The binder covers a mostly helical surface of bacterial COQ7, a ubiquinone biosynthesis protein, together with the target's N-terminal loop. Alanines and threonines form the middle of this patch, and charged side chains lie toward one edge.

Target sequence: MNTATLKSASELPSHLAGEMRSNHAGETGAVWIYKGVLALSRDAEIRAFAGHHLETEQSHLGFFEDWLTSREKSLLLPLWRLSGFVLGAVSAIGGRNWVYGSIEAVETFVVKHYESQYAALEAYGDATLTAAIHRFCSDEADHRDEAGGEAKRQSVLLKAWCWVVGFGSEQAVKIARRI

Starting design, a 63-residue minibinder: VKYTEEERYRLKMERALAEFKANPTPENKKQAKKYYYDYVYYLWKNGPHGVVDFPEPIEELLA

Modelled complex:
């Protein structure tokens, strides 16, 4: 009989500890992106989309919040919250294409980031942790595809914004791995 | 007959594993791995405290 347990985060090798710190920071930012969208969007369809996905991101964040101690989390969480909120709010002001384009850009990076962790997670051998990361990645891929299906032709300005969002997400992960 | 939530996850995993075993394409491997981990996560989250009996993956799935 196999006994399933989630090992303490303090047991993680340095590389995976950094990845979990970045995952927690990313989920924190994602929660606040949707809060920013909800603060400013008046479009009922966008609000339904954002509200539903906020619940999913809060569930993902809850996993990390229950598992990680403060020492294992990013020191820059206030920055991640603010950045997420601003990203969501600006996107909502930009309108429907800006919201869906921004979410697609963020989720595209997030899926790649989670997928890059699979080999190390399988080698580490905590089946519960590996399963959680696979589940979160699958959820984010669904969000990406849903947003991408709603995104329309993008203006040059929106394309530049989506590039900044993607690049910014990548830089945030690099920082959050360390701090 | 309605399936319980646990049975739905388990059957999805079992069907995907059977399909991968019968036709081991990269697509079937990816789907089997997905449903295997979905079921593992479900059992951990919703199973009895302290002890959860996970299915063993087939060796080809993790190779």
């Amino acid at each position: 009989m196999n006994t399933a347990t989630l090992k303490s985060a303090s047991e993680l090798p340095s590389h995976l500890a950094g990845e979990m710190r970045s995952n927690h920071a990313g989920e924190t930012g994602a929660v606040w992106i949707y809060k920013g969208v909800l603060a400013l969007s008046r479009d009922a369809e966008i609000r339904a989309f954002a509200g539903h996905h906020l619940e999913t991101e809060q569930s993902h964040l809850g996993f990390f919040e229950d598992w990680l101690t403060s020492r294992e989390k990013s020191l820059l969480l206030p920055l991640w919250r603010l950045s997420g909120f601003v990203l969501g709010a600006v996107s909502a002001i930009g309108g429907r294409n800006w919201v869906y384009g921004s979410i697609e850009a963020v989720e595209t990076f997030v899926v790649k980031h989670y997928e890059s962790q699979y080999a190390a997670l399988e080698a580490y051998g905590d089946a519960t942790l590996t399963a959680a990361i696979h589940r979160f990645c699958s959820d984010e891929a669904d969000h990406r595809d849903e947003a991408g299906g709603e995104a329309k032709r993008q203006s040059v300005l929106l394309k530049a914004w989506c590039w900044v969002v993607g690049f910014g997400s990548e830089q945030a992960v690099k920082i959050a791995r360390r701090i | 007959v309605k399936y319980t939530e646990e049975e739905r996850y388990r059957l999805k995993m079992e069907r995907a594993l059977a399909e991968f075993k019968a036709n081991p394409t990269p697509e079937n491997k990816k789907q089997a791995k997905k449903y295997y981990y979905d079921y593992v996560y479900y059992l951990w989250k919703n199973g009895p405290h302290g002890v959860v009996d996970f299915p063993e993956p087939i060796e080809e799935l993790l190779a």

All structures and binding effects here are computed, and none has been tested experimentally. Each trial mutates the parent sequence, meaning the best binder design so far.

## Trial 1: V40L and F54Y

Q: Val40, in binder helix 2, rests against target Ala131, and binder loop residue Phe54 against target Ala4 and Ala127. What is the expected affinity change for V40L with F54Y?

A: An increase, so both mutations are kept. Leu40 grazes target Ala127 and Ala131. Tyr54 retains the ring's contacts and hydrogen-bonds to target Thr128 and, backbone to backbone, Asn2. Binder Lys30 gains a salt bridge to target Glu115. The added hydroxyl may anchor the loop, but neither mutation can be credited alone.

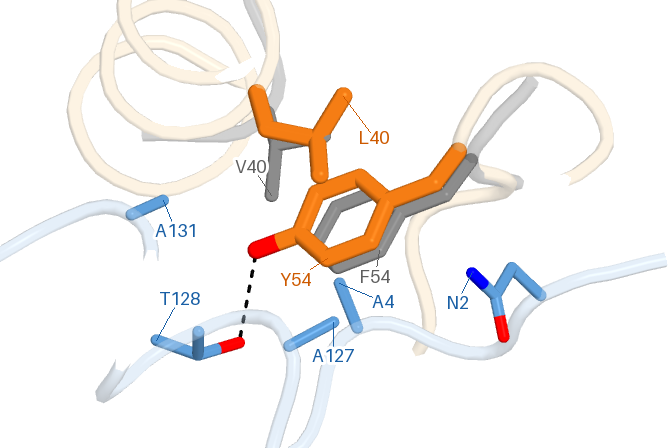
V40L and F54Y, with old side chains gray, new ones orange, and target Asn2, Ala4, Ala127, Thr128 and Ala131 blue. Here and below, any dashes link polar atoms that lie close in one sampled model; the text counts only contacts that most of the models share.

## Trial 2: Y37S

Q: Tyr37, in binder helix 2, lies across target Thr130, Ala131 and His134. Could Y37S cost the binder some of its grip?

A: Yes, the predicted grip loosens greatly, and Tyr37 stays. The variant cannot be placed reliably. Serine probably loses a close fit that the ring provides.

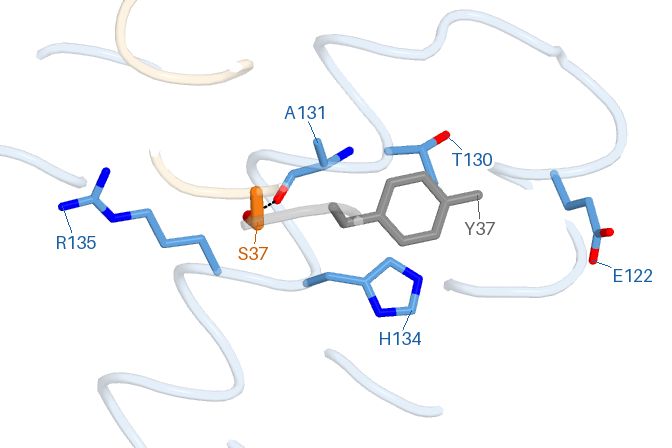
Y37S beside target Thr130, Ala131 and His134.

## Trial 3: L40V and D53A

Q: Binder Leu40 brushes target Ala127 and Ala131, while binder loop residue Asp53 meets target Met1. Would L40V with D53A bind less well than the parent sequence?

A: Yes, less well by prediction, so both are dropped. Val40 contacts target Ala131, and Ala53 still meets Met1. Binder Tyr54 gains contact with target Thr3 but loses its hydrogen bond to Thr128. That loss may matter, though either mutation could be responsible.

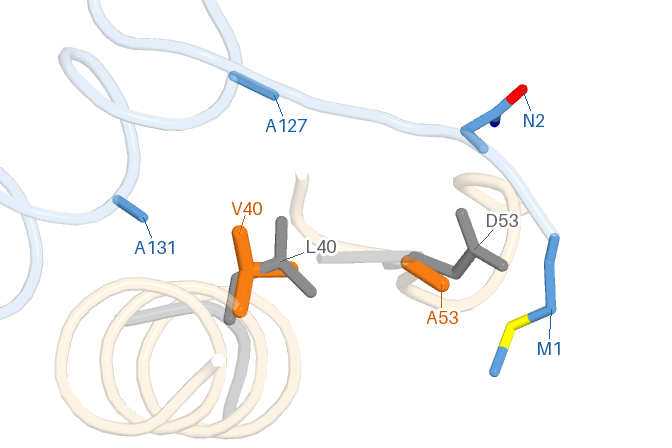
L40V and D53A with target Met1, Asn2, Ala127 and Ala131.

## Trial 4: K33Y

Q: Lys33, in binder helix 2, forms a salt bridge with target Glu122. Is binding better after K33Y, or not?

A: Better, the model predicts, and K33Y joins the parent sequence. Tyr33 only skims target His134. Binder Lys34 gains a hydrogen bond to target Ser138, while binder Glu59 now sits near the like-charged target Glu122. These mixed changes do not clearly explain the gain.

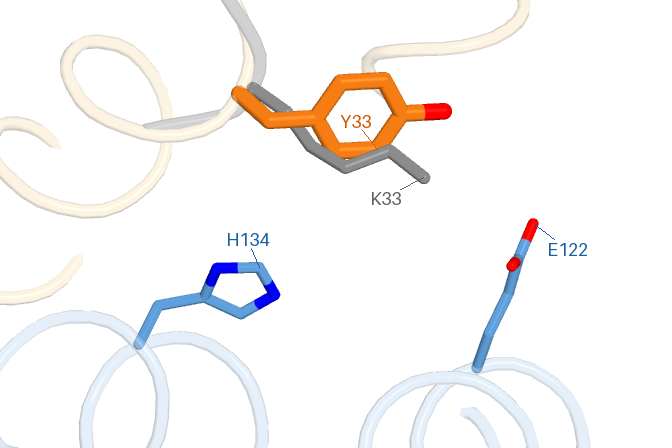
K33Y with target Glu122 and His134.

## Trial 5: Y54H and E56D

Q: In the binder loop, Tyr54 contacts target Ala4 and Ala127 and hydrogen-bonds to Asn2 and Thr128, while Glu56 just reaches target Asn2. What affinity change is expected from Y54H with E56D?

A: A large decrease, and neither is kept. No dependable pose emerges. The smaller ring, the shorter acid or both may unsettle the loop.

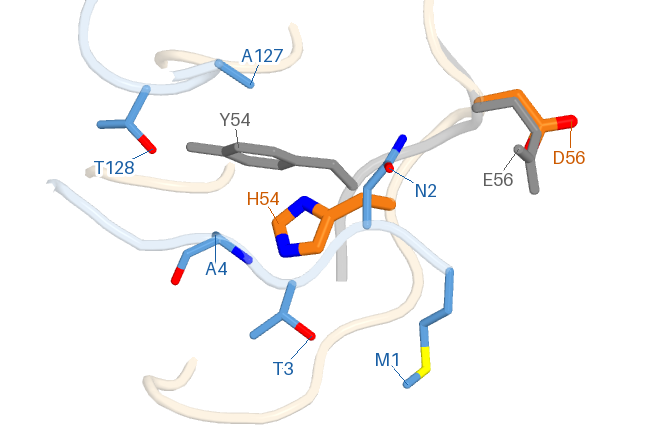
Y54H and E56D laid onto the parent's pose, near target Asn2, Ala4, Ala127 and Thr128.

## Trial 6: Y37W

Q: Binder Tyr37 covers target Thr130, Ala131 and His134. Could Y37W weaken the binder's hold?

A: Yes, the modelled hold weakens sharply, and the mutation is discarded. The binding position becomes uncertain. Aromatic character alone seems insufficient, perhaps because tryptophan's larger ring fits poorly against the target helix.

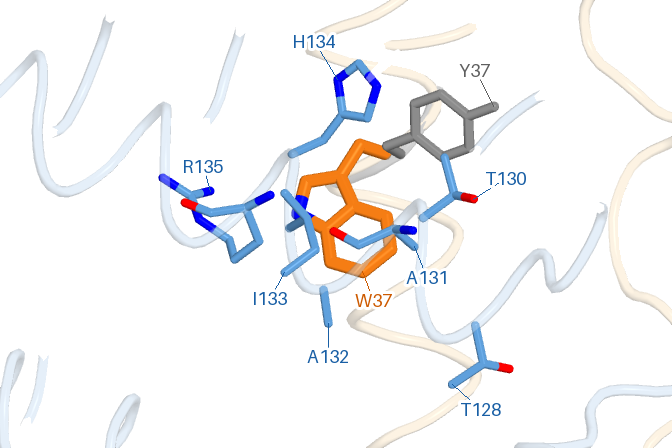
Y37W laid onto the parent's pose, near target Thr130, Ala131 and His134.

## Trial 7: E56H

Q: Binder loop residue Glu56 makes only glancing contact with target Asn2. Would E56H bind less well than the parent sequence?

A: Yes, far less well in the prediction, so Glu56 remains. The variant has no trustworthy pose. So slight a contact does not explain so large a loss.

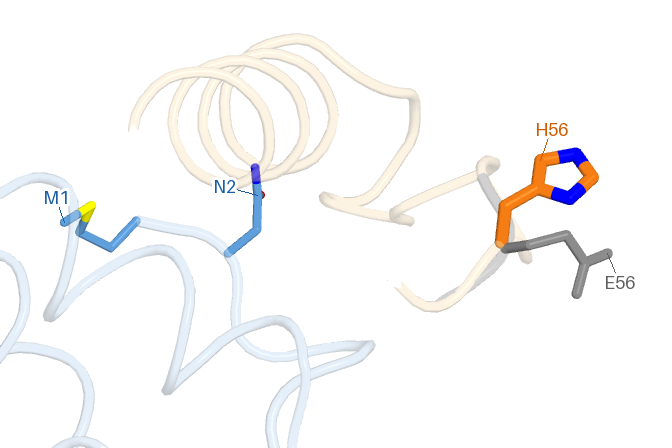
E56H with target Met1 and Asn2.

## Trial 8: Y37A and Y54V

Q: Binder Tyr37 sits on target Thr130, Ala131 and His134, and binder Tyr54 spans target Asn2, Ala4, Ala127 and Thr128. Is binding better after Y37A with Y54V, or not?

A: It is not. Predicted binding is much worse, and both tyrosines stay. The complex cannot be modelled with confidence. Removing both rings probably strips away packing, though their shares cannot be separated.

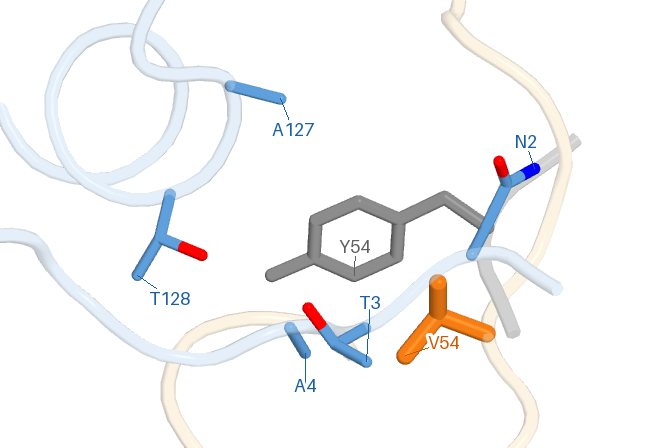
Y54V with target Asn2, Ala4, Ala127 and Thr128.

## Trial 9: Y37Q

Q: Binder Tyr37 presents its ring to target Thr130, Ala131 and His134. What is the expected affinity change for Y37Q?

A: A steep decrease, leaving the parent sequence unchanged. No convincing placement is found. Glutamine can form hydrogen bonds but presumably cannot replace a broad, rigid ring.

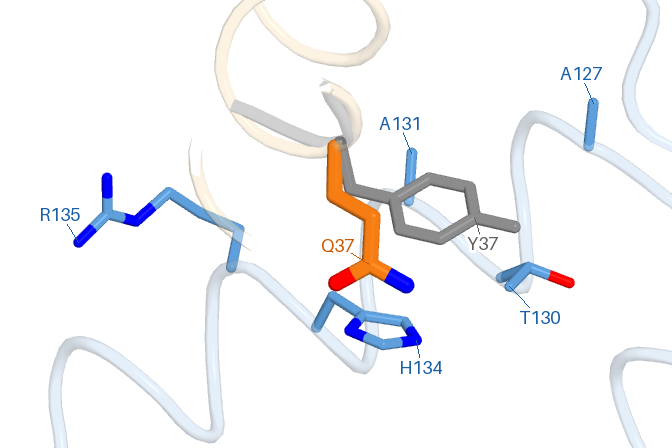
Y37Q laid onto the parent's pose, near target Thr130, Ala131 and His134.

## Trial 10: Y37I

Q: Y37I puts a branched, nonpolar side chain where binder Tyr37 meets target Thr130, Ala131 and His134. Could this cost some grip?

A: Yes, the computed grip loosens greatly, and isoleucine is rejected. Its contacts cannot be read reliably. Shape appears to matter here beyond simple hydrophobicity.

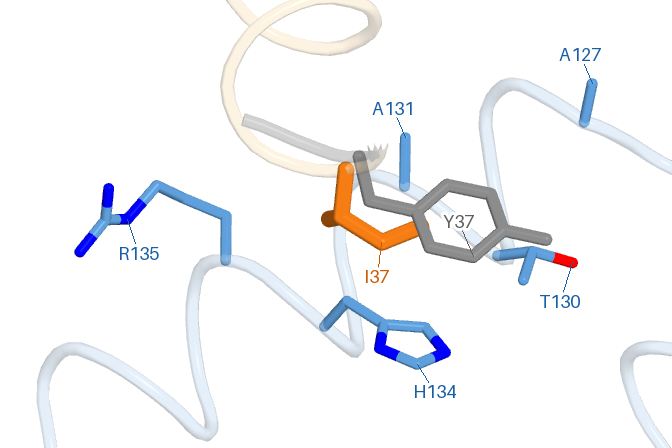
Y37I laid onto the parent's pose, near target Thr130, Ala131 and His134.

## Trial 11: D38S

Q: Asp38, in binder helix 2, lies against target Arg135 and forms a salt bridge with it. Would D38S bind less well than the parent sequence?

A: No, it is predicted to bind better and is carried forward. Ser38 hardly reaches target Arg135, and binder Lys34 loses its hydrogen bond to target Ser138. The contacts do not explain the gain, although a salt bridge may fail to repay the cost of stripping water from its charges.

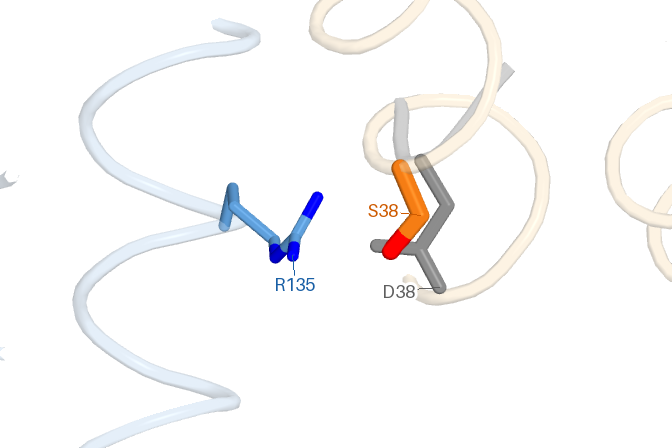
D38S with target Arg135.

## Trial 12: Y37W alongside Ser38

Q: In the updated parent sequence, Tyr37 still contacts target Thr130, Ala131 and His134. Is binding better after Y37W this time, or not?

A: No, predicted binding is again far worse, and tyrosine is retained. The pose remains doubtful, suggesting that a smaller neighbour does not help tryptophan fit.

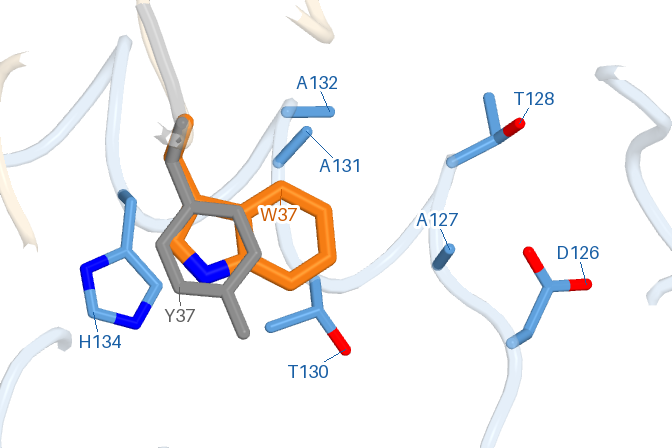
Y37W laid onto the parent's pose, near target Ala127, Thr130, Ala131 and His134.

## Trial 13: Y37T and Y54Q

Q: Binder Tyr37 covers target Thr130, Ala131 and His134, while binder Tyr54 links target Asn2 and Ala4 with Ala127 and Thr128. What affinity change is expected from Y37T with Y54Q?

A: A large decrease, so neither is adopted. There is no reliable structure to inspect. Smaller polar side chains probably cannot reproduce the rings' packing, but neither mutation is isolated.

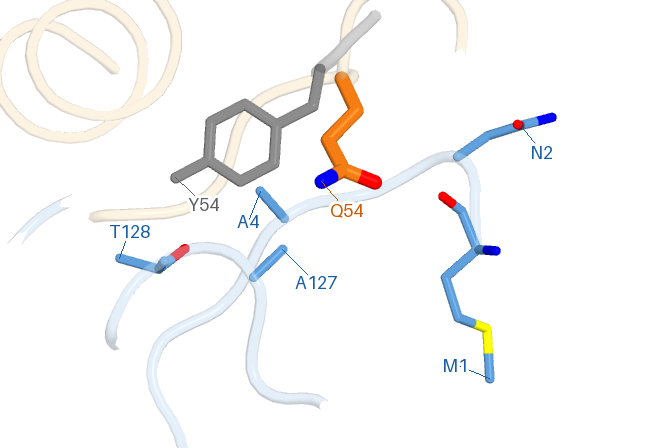
Y54Q with target Asn2, Ala4, Ala127 and Thr128.

## Trial 14: K34R

Q: Lys34, in binder helix 2, leans on target Ser138. Could K34R loosen the binder's grip?

A: No, the predicted grip stays about the same, and Lys34 is kept. Arg34 still touches target Ser138 and adds a salt bridge to Asp142, while binder Asp53 loses a hydrogen bond to target Thr3. These changes may offset each other.

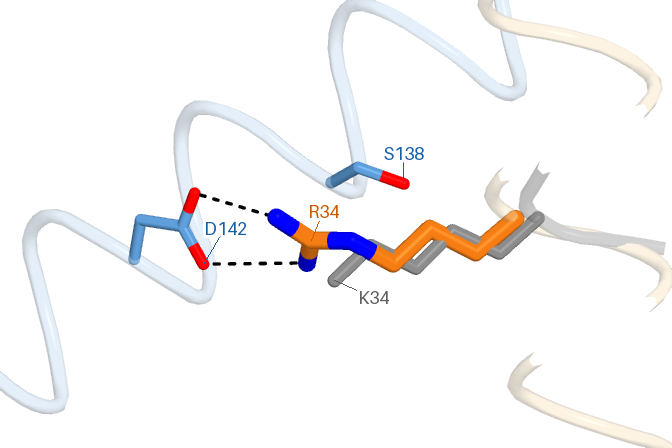
K34R with target Ser138 and Asp142.

## Trial 15: Y9D

Q: Tyr9, in binder helix 1, lightly touches target Arg135. Would Y9D bind less well than the parent sequence?

A: Yes, weaker binding is predicted, so Tyr9 stays. Asp9 makes no lasting target contact, and the hydrogen bond from binder Asp53 to target Thr3 disappears. The effect may be indirect, since aspartate tends to destabilize helices.

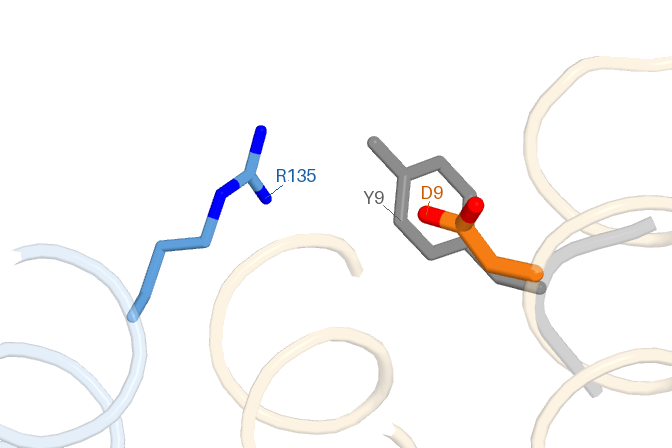
Y9D with target Arg135.

## Trial 16: Y41I

Q: Tyr41, in binder helix 2, nestles among target Phe63, Ala131, Ala132, Arg135 and Phe136. Is binding better after Y41I, or not?

A: It is predicted to be far worse, and the mutation is dropped. The model finds no credible arrangement. Isoleucine probably lacks the reach and flat face to fill this partly aromatic site.

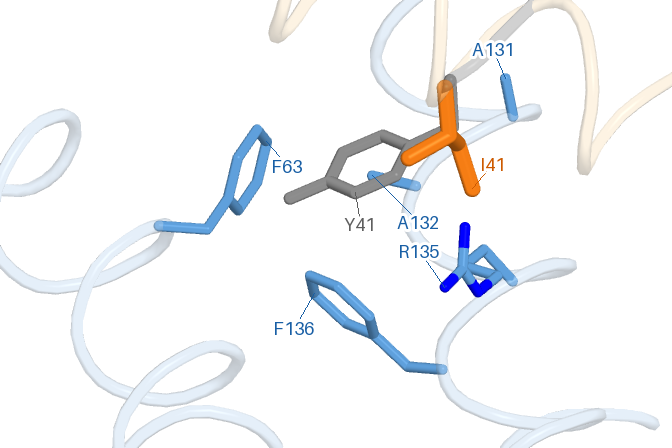
Y41I laid onto the parent's pose, among target Phe63, Ala131, Ala132, Arg135 and Phe136.

## The resulting design

The best design carries K33Y, D38S, V40L and F54Y, and is predicted to bind far better than the start, with a confidently modelled interface.

Final sequence: VKYTEEERYRLKMERALAEFKANPTPENKKQAYKYYYSYLYYLWKNGPHGVVDYPEPIEELLA

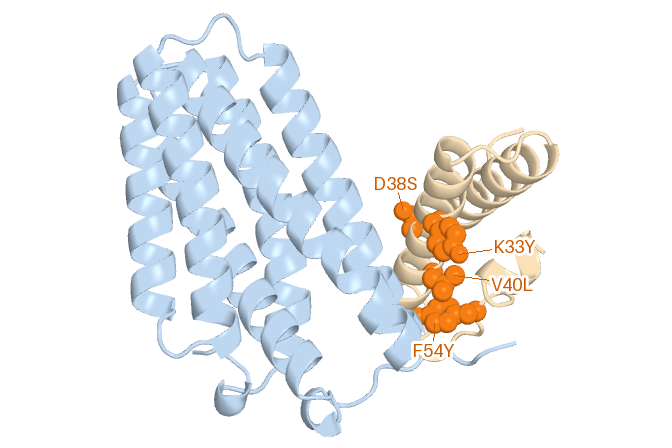
The final complex, with the target pale blue, the binder pale orange and side chains that differ from the start as orange spheres.

## What this target wants

The predictions favor aromatic side chains laid over the target's small helical residues. Binder Tyr37 covers target Thr130, Ala131 and His134, and binder Tyr41 reaches target Phe63 and Phe136. Binder Trp44, never varied, bridges the target's N-terminal loop and Thr128. Binder Val52 and Tyr54 hold that loop through backbone hydrogen bonds, with Tyr54 favored in combination with Leu40.

Salt bridges at the edge appear less valuable: the predictions prefer tyrosine at binder position 33 and serine at 38, and gain nothing clear from arginine at 34. They argue against smaller, aliphatic or bulkier replacements for binder Tyr37, and against isoleucine at 41, histidine at 56 and aspartate at 9.